# Side-chain replacements in a minibinder against a Listeria SMI1/KNR4 family protein

Target, an SMI1/KNR4 family protein from Listeria: MLAVLIQQLEKDLQEFYQLDINKNTDDRDIQYFKEWVLKLFGEKAPVKEYTNFIANVNGVNYNGLYLYGIKPTDYRLDIMYNNEAWHEIEIQRKYLFFGHDDLSWYVWNKESEEFQLIDKPGGEIIEVYKNLDDLMEEALSTALS

Starting minibinder, 63 residues: MTEKQEIIAAILEALHEALVELIAVNKNPNADEEDKEEARKLANELRELQEEVQEEGKEEAAQ

The site on the target comprised a largely helical stretch from Tyr75 to Gln92 and a neighbouring surface of strands and loops that included His100, Lys120 and Pro121. The binder faced it with two helices: helix 1 reached from target Pro121 to Tyr75, and helix 2 lay beside target Glu88, Ile89 and Pro121.

All structures and binding outcomes described here were computed predictions, not measurements. Each mutant was made from the incumbent, the best design up to that point, and compared with it.

## H16D

Replacing binder His16 with aspartate was predicted to be severely harmful. The histidine, in helix 1, had hydrogen-bonded to target Asn82 and rested against both Asn82 and Trp86. The mutant could not be placed reliably on the target. A short, charged carboxylate presumably could not substitute for a ring that supplied both packing and a polar bond.

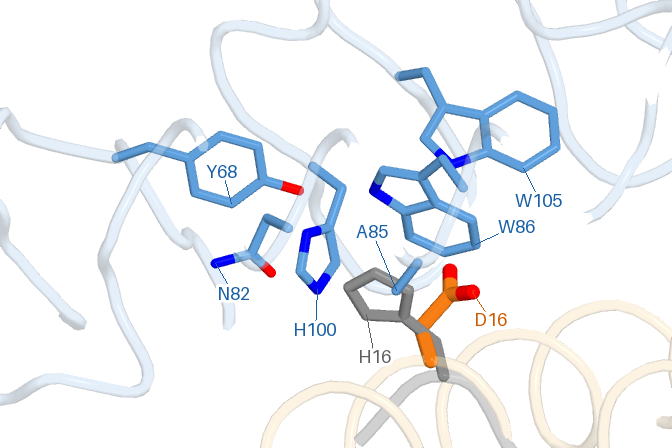
H16D is overlaid on the incumbent's pose near target Asn82, Trp86 and His100, with the old side chain in gray, the new one in orange and target residues in blue. These views use one predicted model apiece and draw its polar contacts as dashes; the description keeps to bonds found in a majority of the models.

## K27R

K27R was predicted to be harmless but brought no gain, so Lys27 stayed. This helix 1 lysine lay against target Tyr81 and formed a salt bridge with Glu84. Arginine did both, although binder Leu19 lost its contact with target Glu88. Either long, positively charged side chain appeared adequate here.

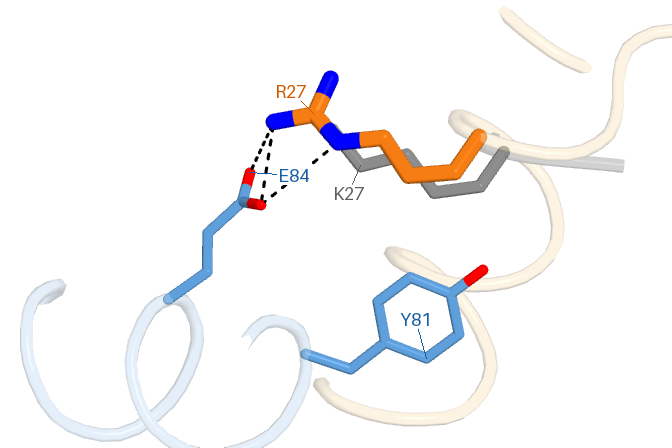
K27R is shown with target Tyr81 and Glu84.

## R47K

Exchanging binder Arg47 for lysine left predicted binding essentially unchanged, and the incumbent stood. From helix 2, each residue leaned on target Glu88 and paired with its charge, suggesting that the interaction did not depend on arginine's particular shape.

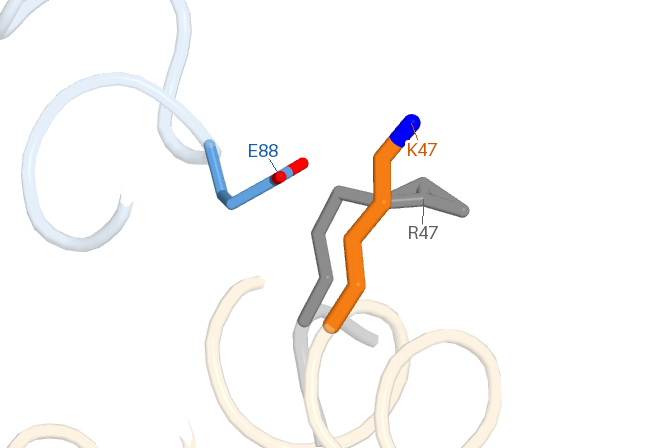
R47K is shown beside target Glu88.

## H16F

The prediction for H16F was one of severe harm. No dependable binding arrangement emerged to replace the histidine's contacts with target Asn82 and Trp86. Phenylalanine retains a flat aromatic ring but lacks hydrogen-bonding nitrogens, so the result suggested that a ring alone was insufficient.

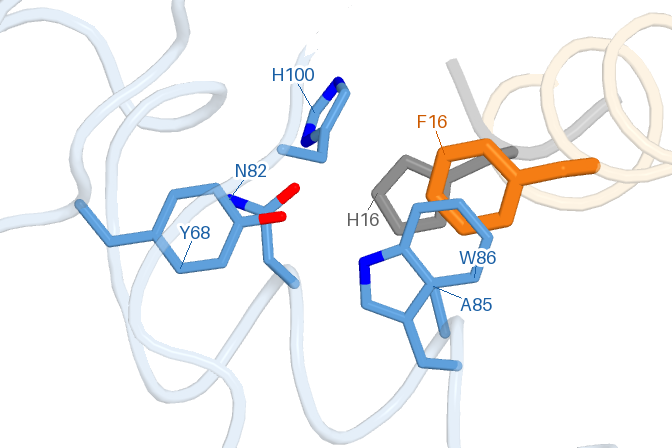
H16F is shown among target Tyr68, Asn82, Ala85, Trp86 and His100.

## I8G

Removing the side chain of binder Ile8 was predicted to be harmful. The helix 1 isoleucine had nestled against target Pro121, which glycine hardly reached. Lost nonpolar contact with the proline ring was a likely cause, and glycine's flexibility may also have weakened the helix.

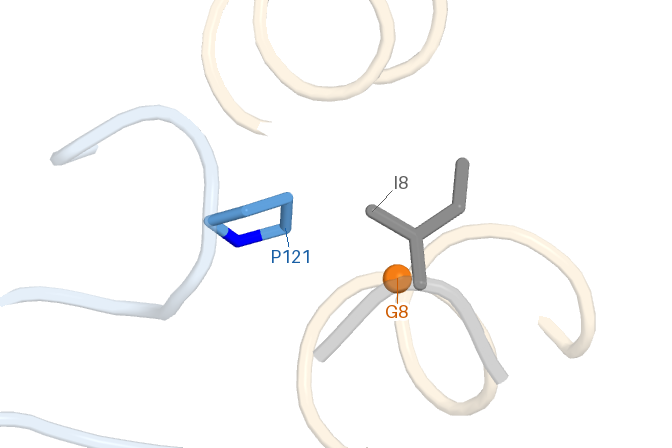
I8G is shown next to target Pro121.

## H16T+R47Y

Together, H16T and R47Y were predicted to be very harmful. In the incumbent, His16 had engaged target Asn82 and Trp86, and Arg47 had formed a salt bridge with target Glu88. Threonine lacks the ring and tyrosine the charge, but the mutant's placement was uncertain, and this pair alone could not show which loss mattered.

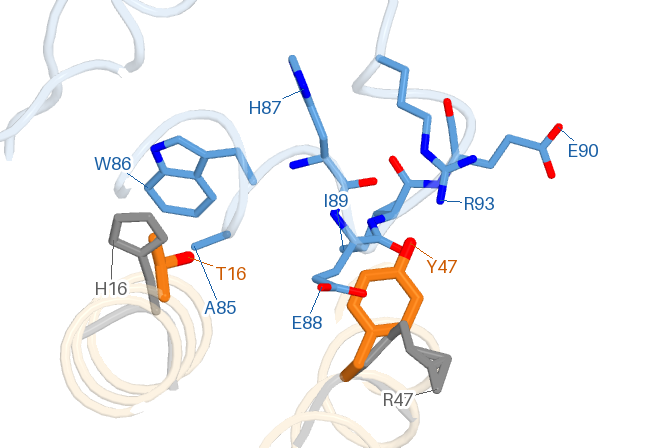
H16T+R47Y is superimposed on the incumbent's pose, with target residues including Trp86, Glu88 and Ile89.

## H16T

On its own, H16T was also predicted to do severe harm, again leaving no trustworthy model of the complex. It was therefore sufficient to account for the preceding result, while the effect of R47Y remained unknown. Threonine can form hydrogen bonds, but its short, branched side chain probably could not span target Asn82 and Trp86 as histidine had.

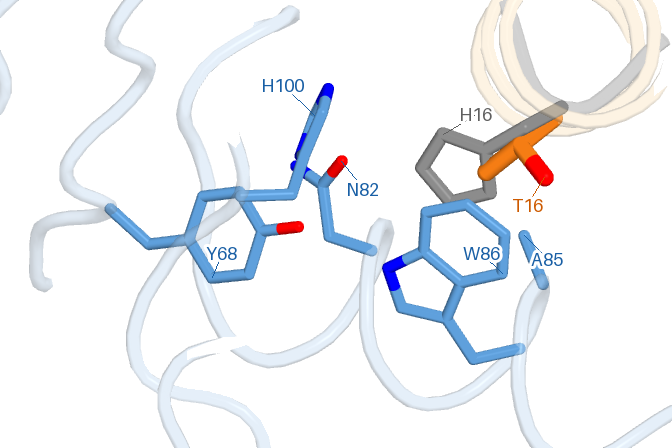
H16T is laid onto the incumbent's pose near target Asn82, Ala85 and Trp86.

## V20E+I23H

The double replacement V20E+I23H was predicted to be strongly harmful. On helix 1, Val20 had sat against target Asn82, and Ile23 against target Tyr81, Glu84 and Ala85. The mutant had no well-defined position on the target. Burying polar groups in place of these hydrophobic ones was plausibly costly, though the two contributions could not be separated.

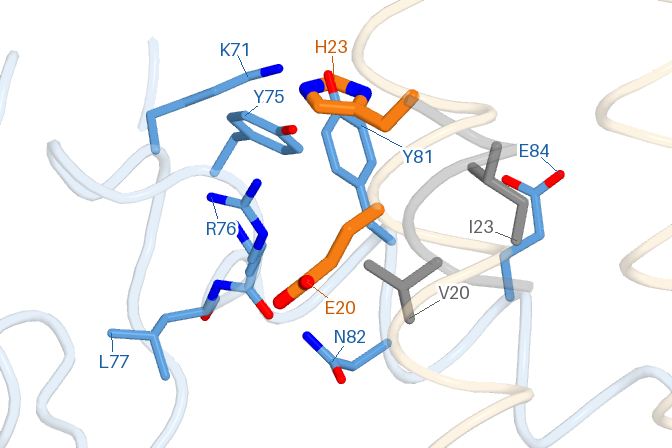
V20E+I23H is overlaid on the incumbent's pose, with target residues including Arg76, Tyr81, Asn82 and Glu84.

## I23K

Lysine in place of binder Ile23 was predicted to be harmful. It still touched target Glu84 and added a salt bridge to it, but gave up the isoleucine's contacts with target Tyr81 and Ala85. The new charge pair apparently did not repay the loss of packing against an aromatic ring and a methyl group.

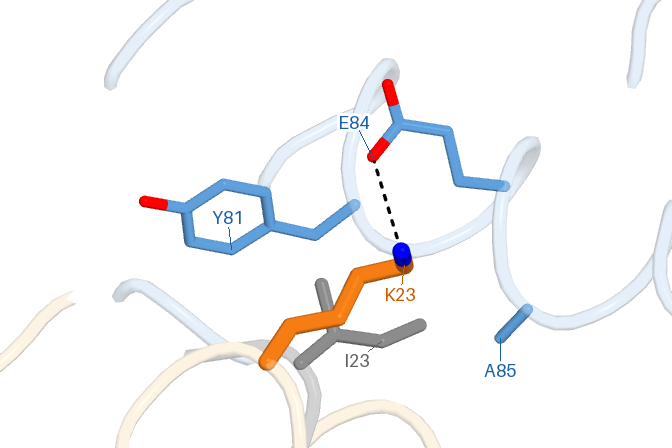
I23K is shown with target Tyr81, Glu84 and Ala85.

## V20A

Severe harm was predicted when binder Val20 was shortened to alanine. Valine had fitted against target Asn82, whereas the mutant could not be positioned with confidence. Because alanine is nonpolar and favors helices, the missing bulk was the likeliest explanation. A residue with a modest set of contacts could thus still matter greatly.

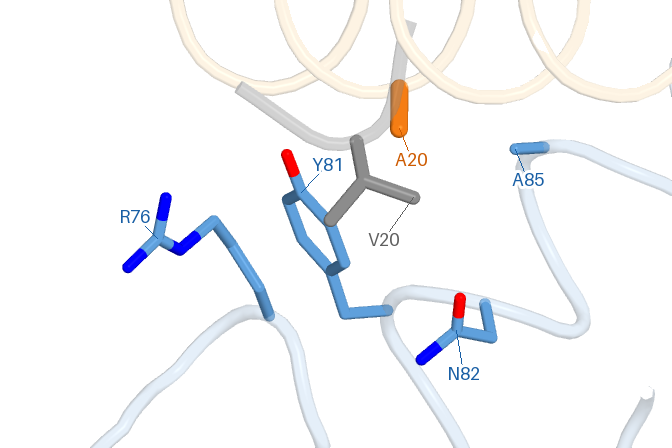
V20A is shown among target Arg76, Tyr81, Asn82 and Ala85.

## H16W

H16W was predicted to be highly harmful and gave no reliable bound structure. Tryptophan offers both a ring and a hydrogen-bond donor, but it is much larger than histidine and holds that donor differently. Taken with the aspartate, phenylalanine and threonine mutants, this suggested that the space beside target Asn82 and Trp86 required a close match in both size and polarity.

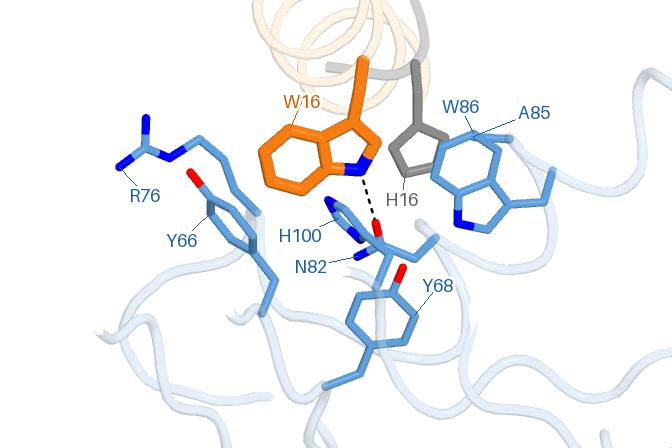
H16W is shown with target residues including Tyr66, Tyr68, Asn82 and Trp86.

## E51R

Reversing the charge of binder Glu51 was predicted to be neutral, and the starting design remained the incumbent. The helix 2 glutamate had only grazed target Glu88 and Ile89, and arginine only grazed Glu88. Elsewhere, binder Met1 lost contact with target Leu103. Position 51 seemed too peripheral in this design for its charge to count for much.

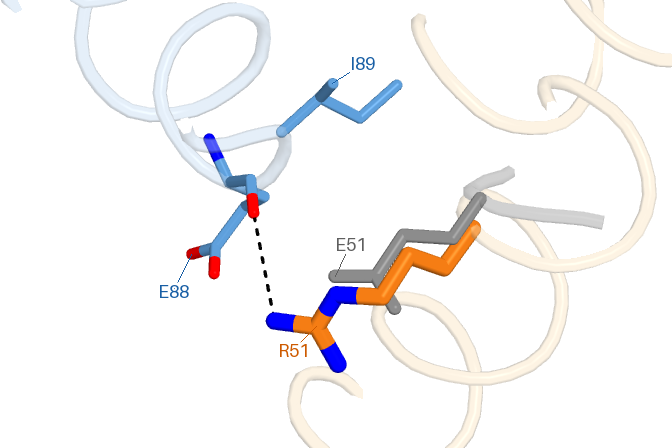
E51R is shown near target Glu88 and Ile89.

## Q54Y+G57A

Q54Y+G57A was predicted to be helpful, and this mutant became the incumbent. In helix 2, Gln54 had contacted target Ile89 and Pro121 and hydrogen-bonded to the Pro121 backbone. Tyr54 instead lay against target Ile89 and Ile91 and bonded to the backbone of Gly122. Binder Ala57 settled against target Pro121, which glycine had scarcely touched, and binder Gln5 gained a contact with the same proline.

Tyrosine plausibly suited this spot by offering a broad ring to the isoleucines and a hydroxyl to the loop. Alanine added a nonpolar methyl group and may have steadied the helix. Neither replacement was examined alone, so the gain belonged to the pair.

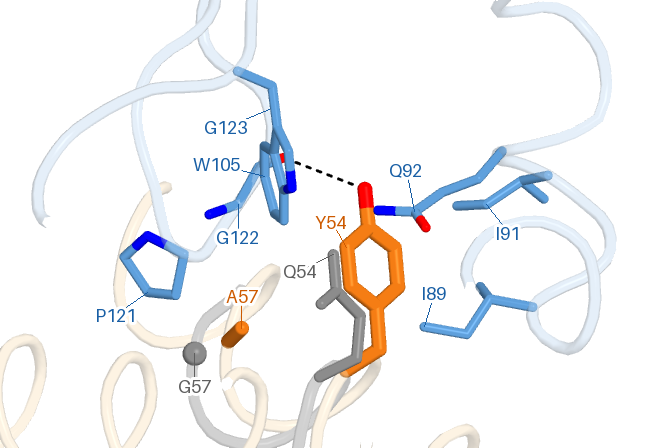
Q54Y+G57A is shown with target residues including Ile89, Ile91, Pro121 and Gly122.

## V20K

Introduced into the new incumbent, V20K was predicted to be severely harmful. Valine had rested on target Asn82, but no credible placement was obtained with lysine. A long, charged chain was probably hard to accommodate there, particularly near target Arg76. Together with V20A, the result pointed to a need for compact nonpolar bulk.

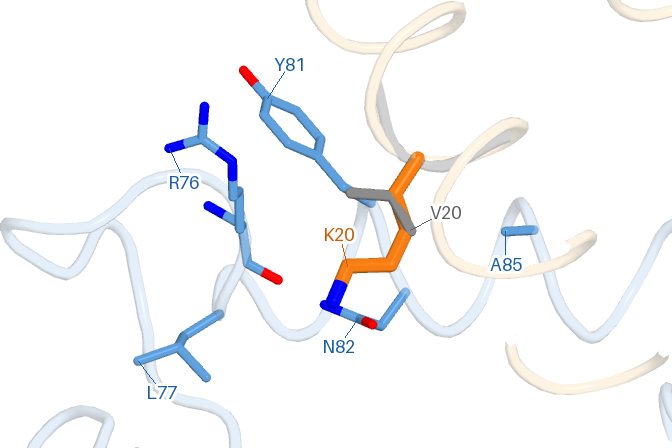
V20K is superimposed on the incumbent's pose near target Arg76, Leu77, Tyr81 and Asn82.

## E13D

Shortening binder Glu13 to aspartate was predicted to help, and the replacement was carried forward with Q54Y+G57A. The helix 1 glutamate had formed a hydrogen bond with target His100 and a salt bridge with Lys120. Aspartate kept the salt bridge, lost the hydrogen bond and lay close to the like charge of target Asp102. Binder Ala9 gained a contact with target Lys120, perhaps reflecting a closer fit, but these mixed changes did not clearly explain the improvement.

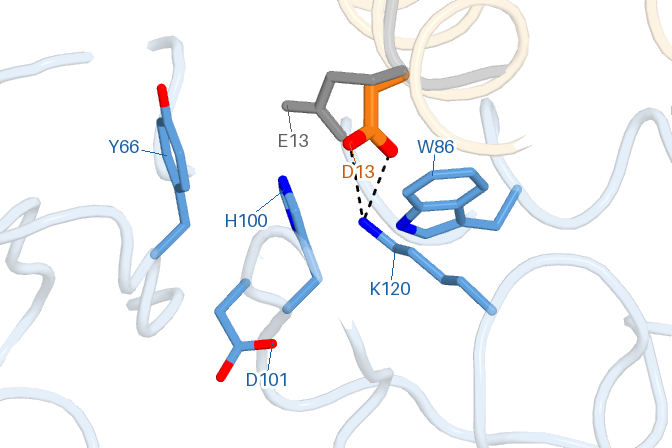
E13D is shown with target residues including Trp86, His100 and Lys120.

## L19Q

L19Q was predicted to be helpful and joined the incumbent. Like leucine, the helix 1 glutamine lay against target Ala85 and Glu88. The differences appeared elsewhere: binder Gln50 gained a hydrogen bond to the backbone of target Ala85, binder Glu51 came against target Ile89, and binder Val20 lost a contact with target Arg76. An amide may have been a better neighbour for the charged Glu88 while letting helix 2 settle, although the evidence for this was indirect.

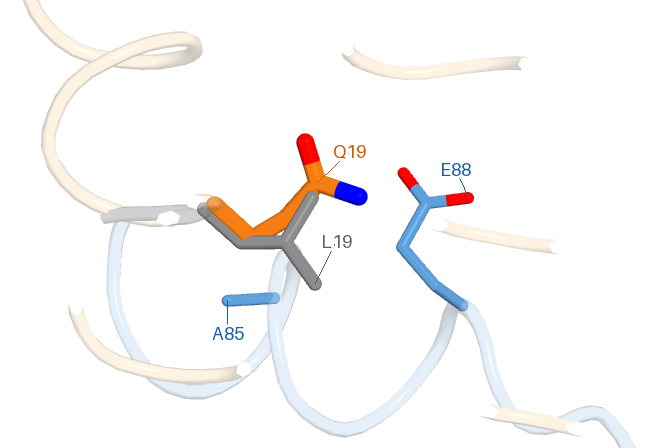
L19Q is shown beside target Ala85 and Glu88.

## D13V+Q50K

Combining D13V with Q50K was predicted to be very harmful, and neither was kept. Binder Val13 touched target Lys120 but could not maintain the aspartate's salt bridge. In helix 2, Lys50 preserved the glutamine's bond to the target Ala85 backbone and its contact with Ile89, and also reached Trp86.

The wider interface shifted as well. Binder Val20 gained contacts with target Arg76 and Tyr81, and binder Glu21 with Arg76. Binder Met1 and Gln19 parted from target Lys120 and Glu88, respectively, and binder Glu51 lost a hydrogen bond to the target Glu90 backbone. The missing salt bridge, a partly buried lysine charge, or both could have been responsible.

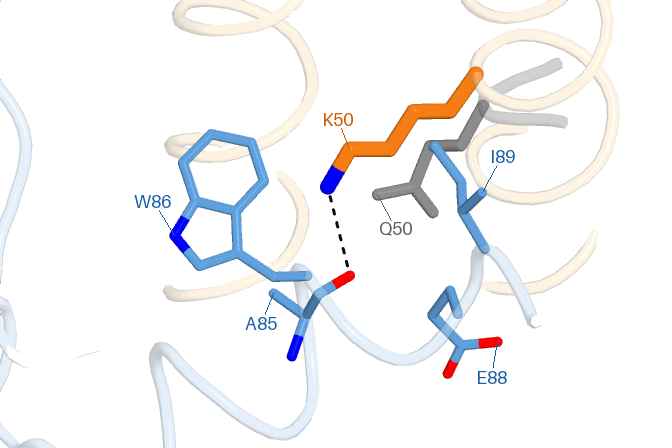
The Q50K replacement is shown with target Ala85, Trp86, Glu88 and Ile89.

## E21F+A24I

E21F+A24I was predicted to be harmless, with no clear advantage, and the incumbent was retained. In helix 1, Glu21 had contacted and hydrogen-bonded to target Tyr75 and formed a salt bridge with Arg76, whereas Phe21 made no persistent contact. Binder Ile24 kept the alanine's contacts with target Tyr75 and Tyr81 and extended to Arg76. Either the added packing offset the lost polar interactions, or neither change mattered much.

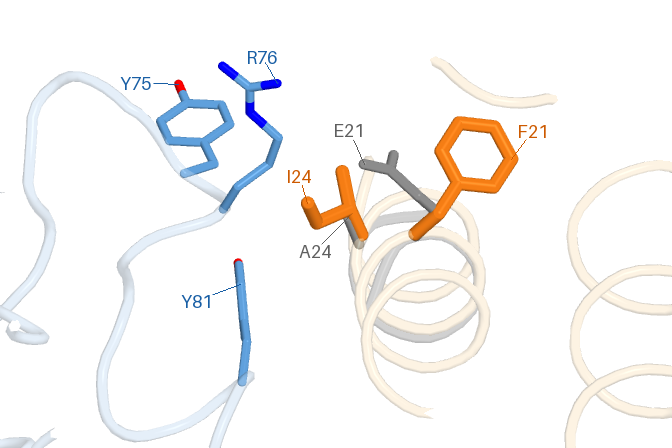
E21F+A24I is shown with target Tyr75, Arg76 and Tyr81.

## E13D+L19Q+Q54Y+G57A and the preferences of the site

The best design overall carried E13D+L19Q+Q54Y+G57A. Its interface was modelled with confidence, and its predicted binding was far better than that of the starting design.

Final sequence: MTEKQEIIAAILDALHEAQVELIAVNKNPNADEEDKEEARKLANELRELQEEVYEEAKEEAAQ

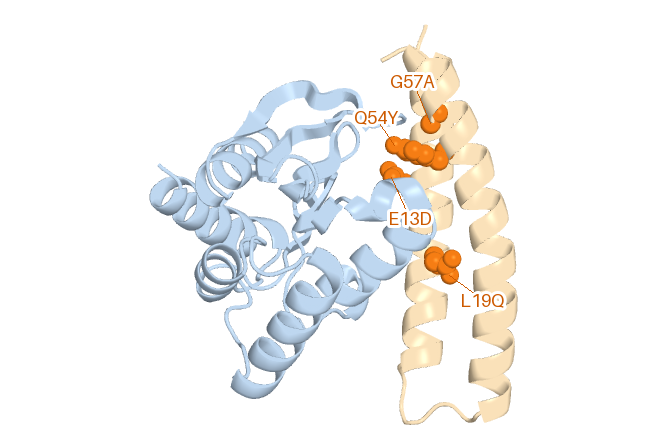
The whole final complex is shown with the target in pale blue, the binder in pale orange and the side chains of E13D+L19Q+Q54Y+G57A as orange spheres.

The predictions favored an interface centred on binder helix 1, with histidine at position 16 against target Asn82 and Trp86, and valine at position 20 against Asn82. Hydrophobic packing supported this centre, from binder Ile23 on target Tyr81 and Ala85 and from binder Ile8 on target Pro121. Aspartate was preferred to glutamate at binder position 13, opposite target Lys120, and glutamine to leucine at position 19. On helix 2, Tyr54 and Ala57 were favored as a pair, covering target Ile89, Ile91 and the Pro121 loop.

The margins were more permissive. Binder positions 27 and 47 accepted either lysine or arginine opposite the target's glutamates, position 51 tolerated a charge reversal in the starting design, and positions 21 and 24 tolerated a joint hydrophobic replacement. The predictions argued against replacing binder His16, shrinking or charging Val20, stripping Ile8 to glycine, trading the packing of Ile23 for a salt bridge, or combining valine at position 13 with lysine at position 50.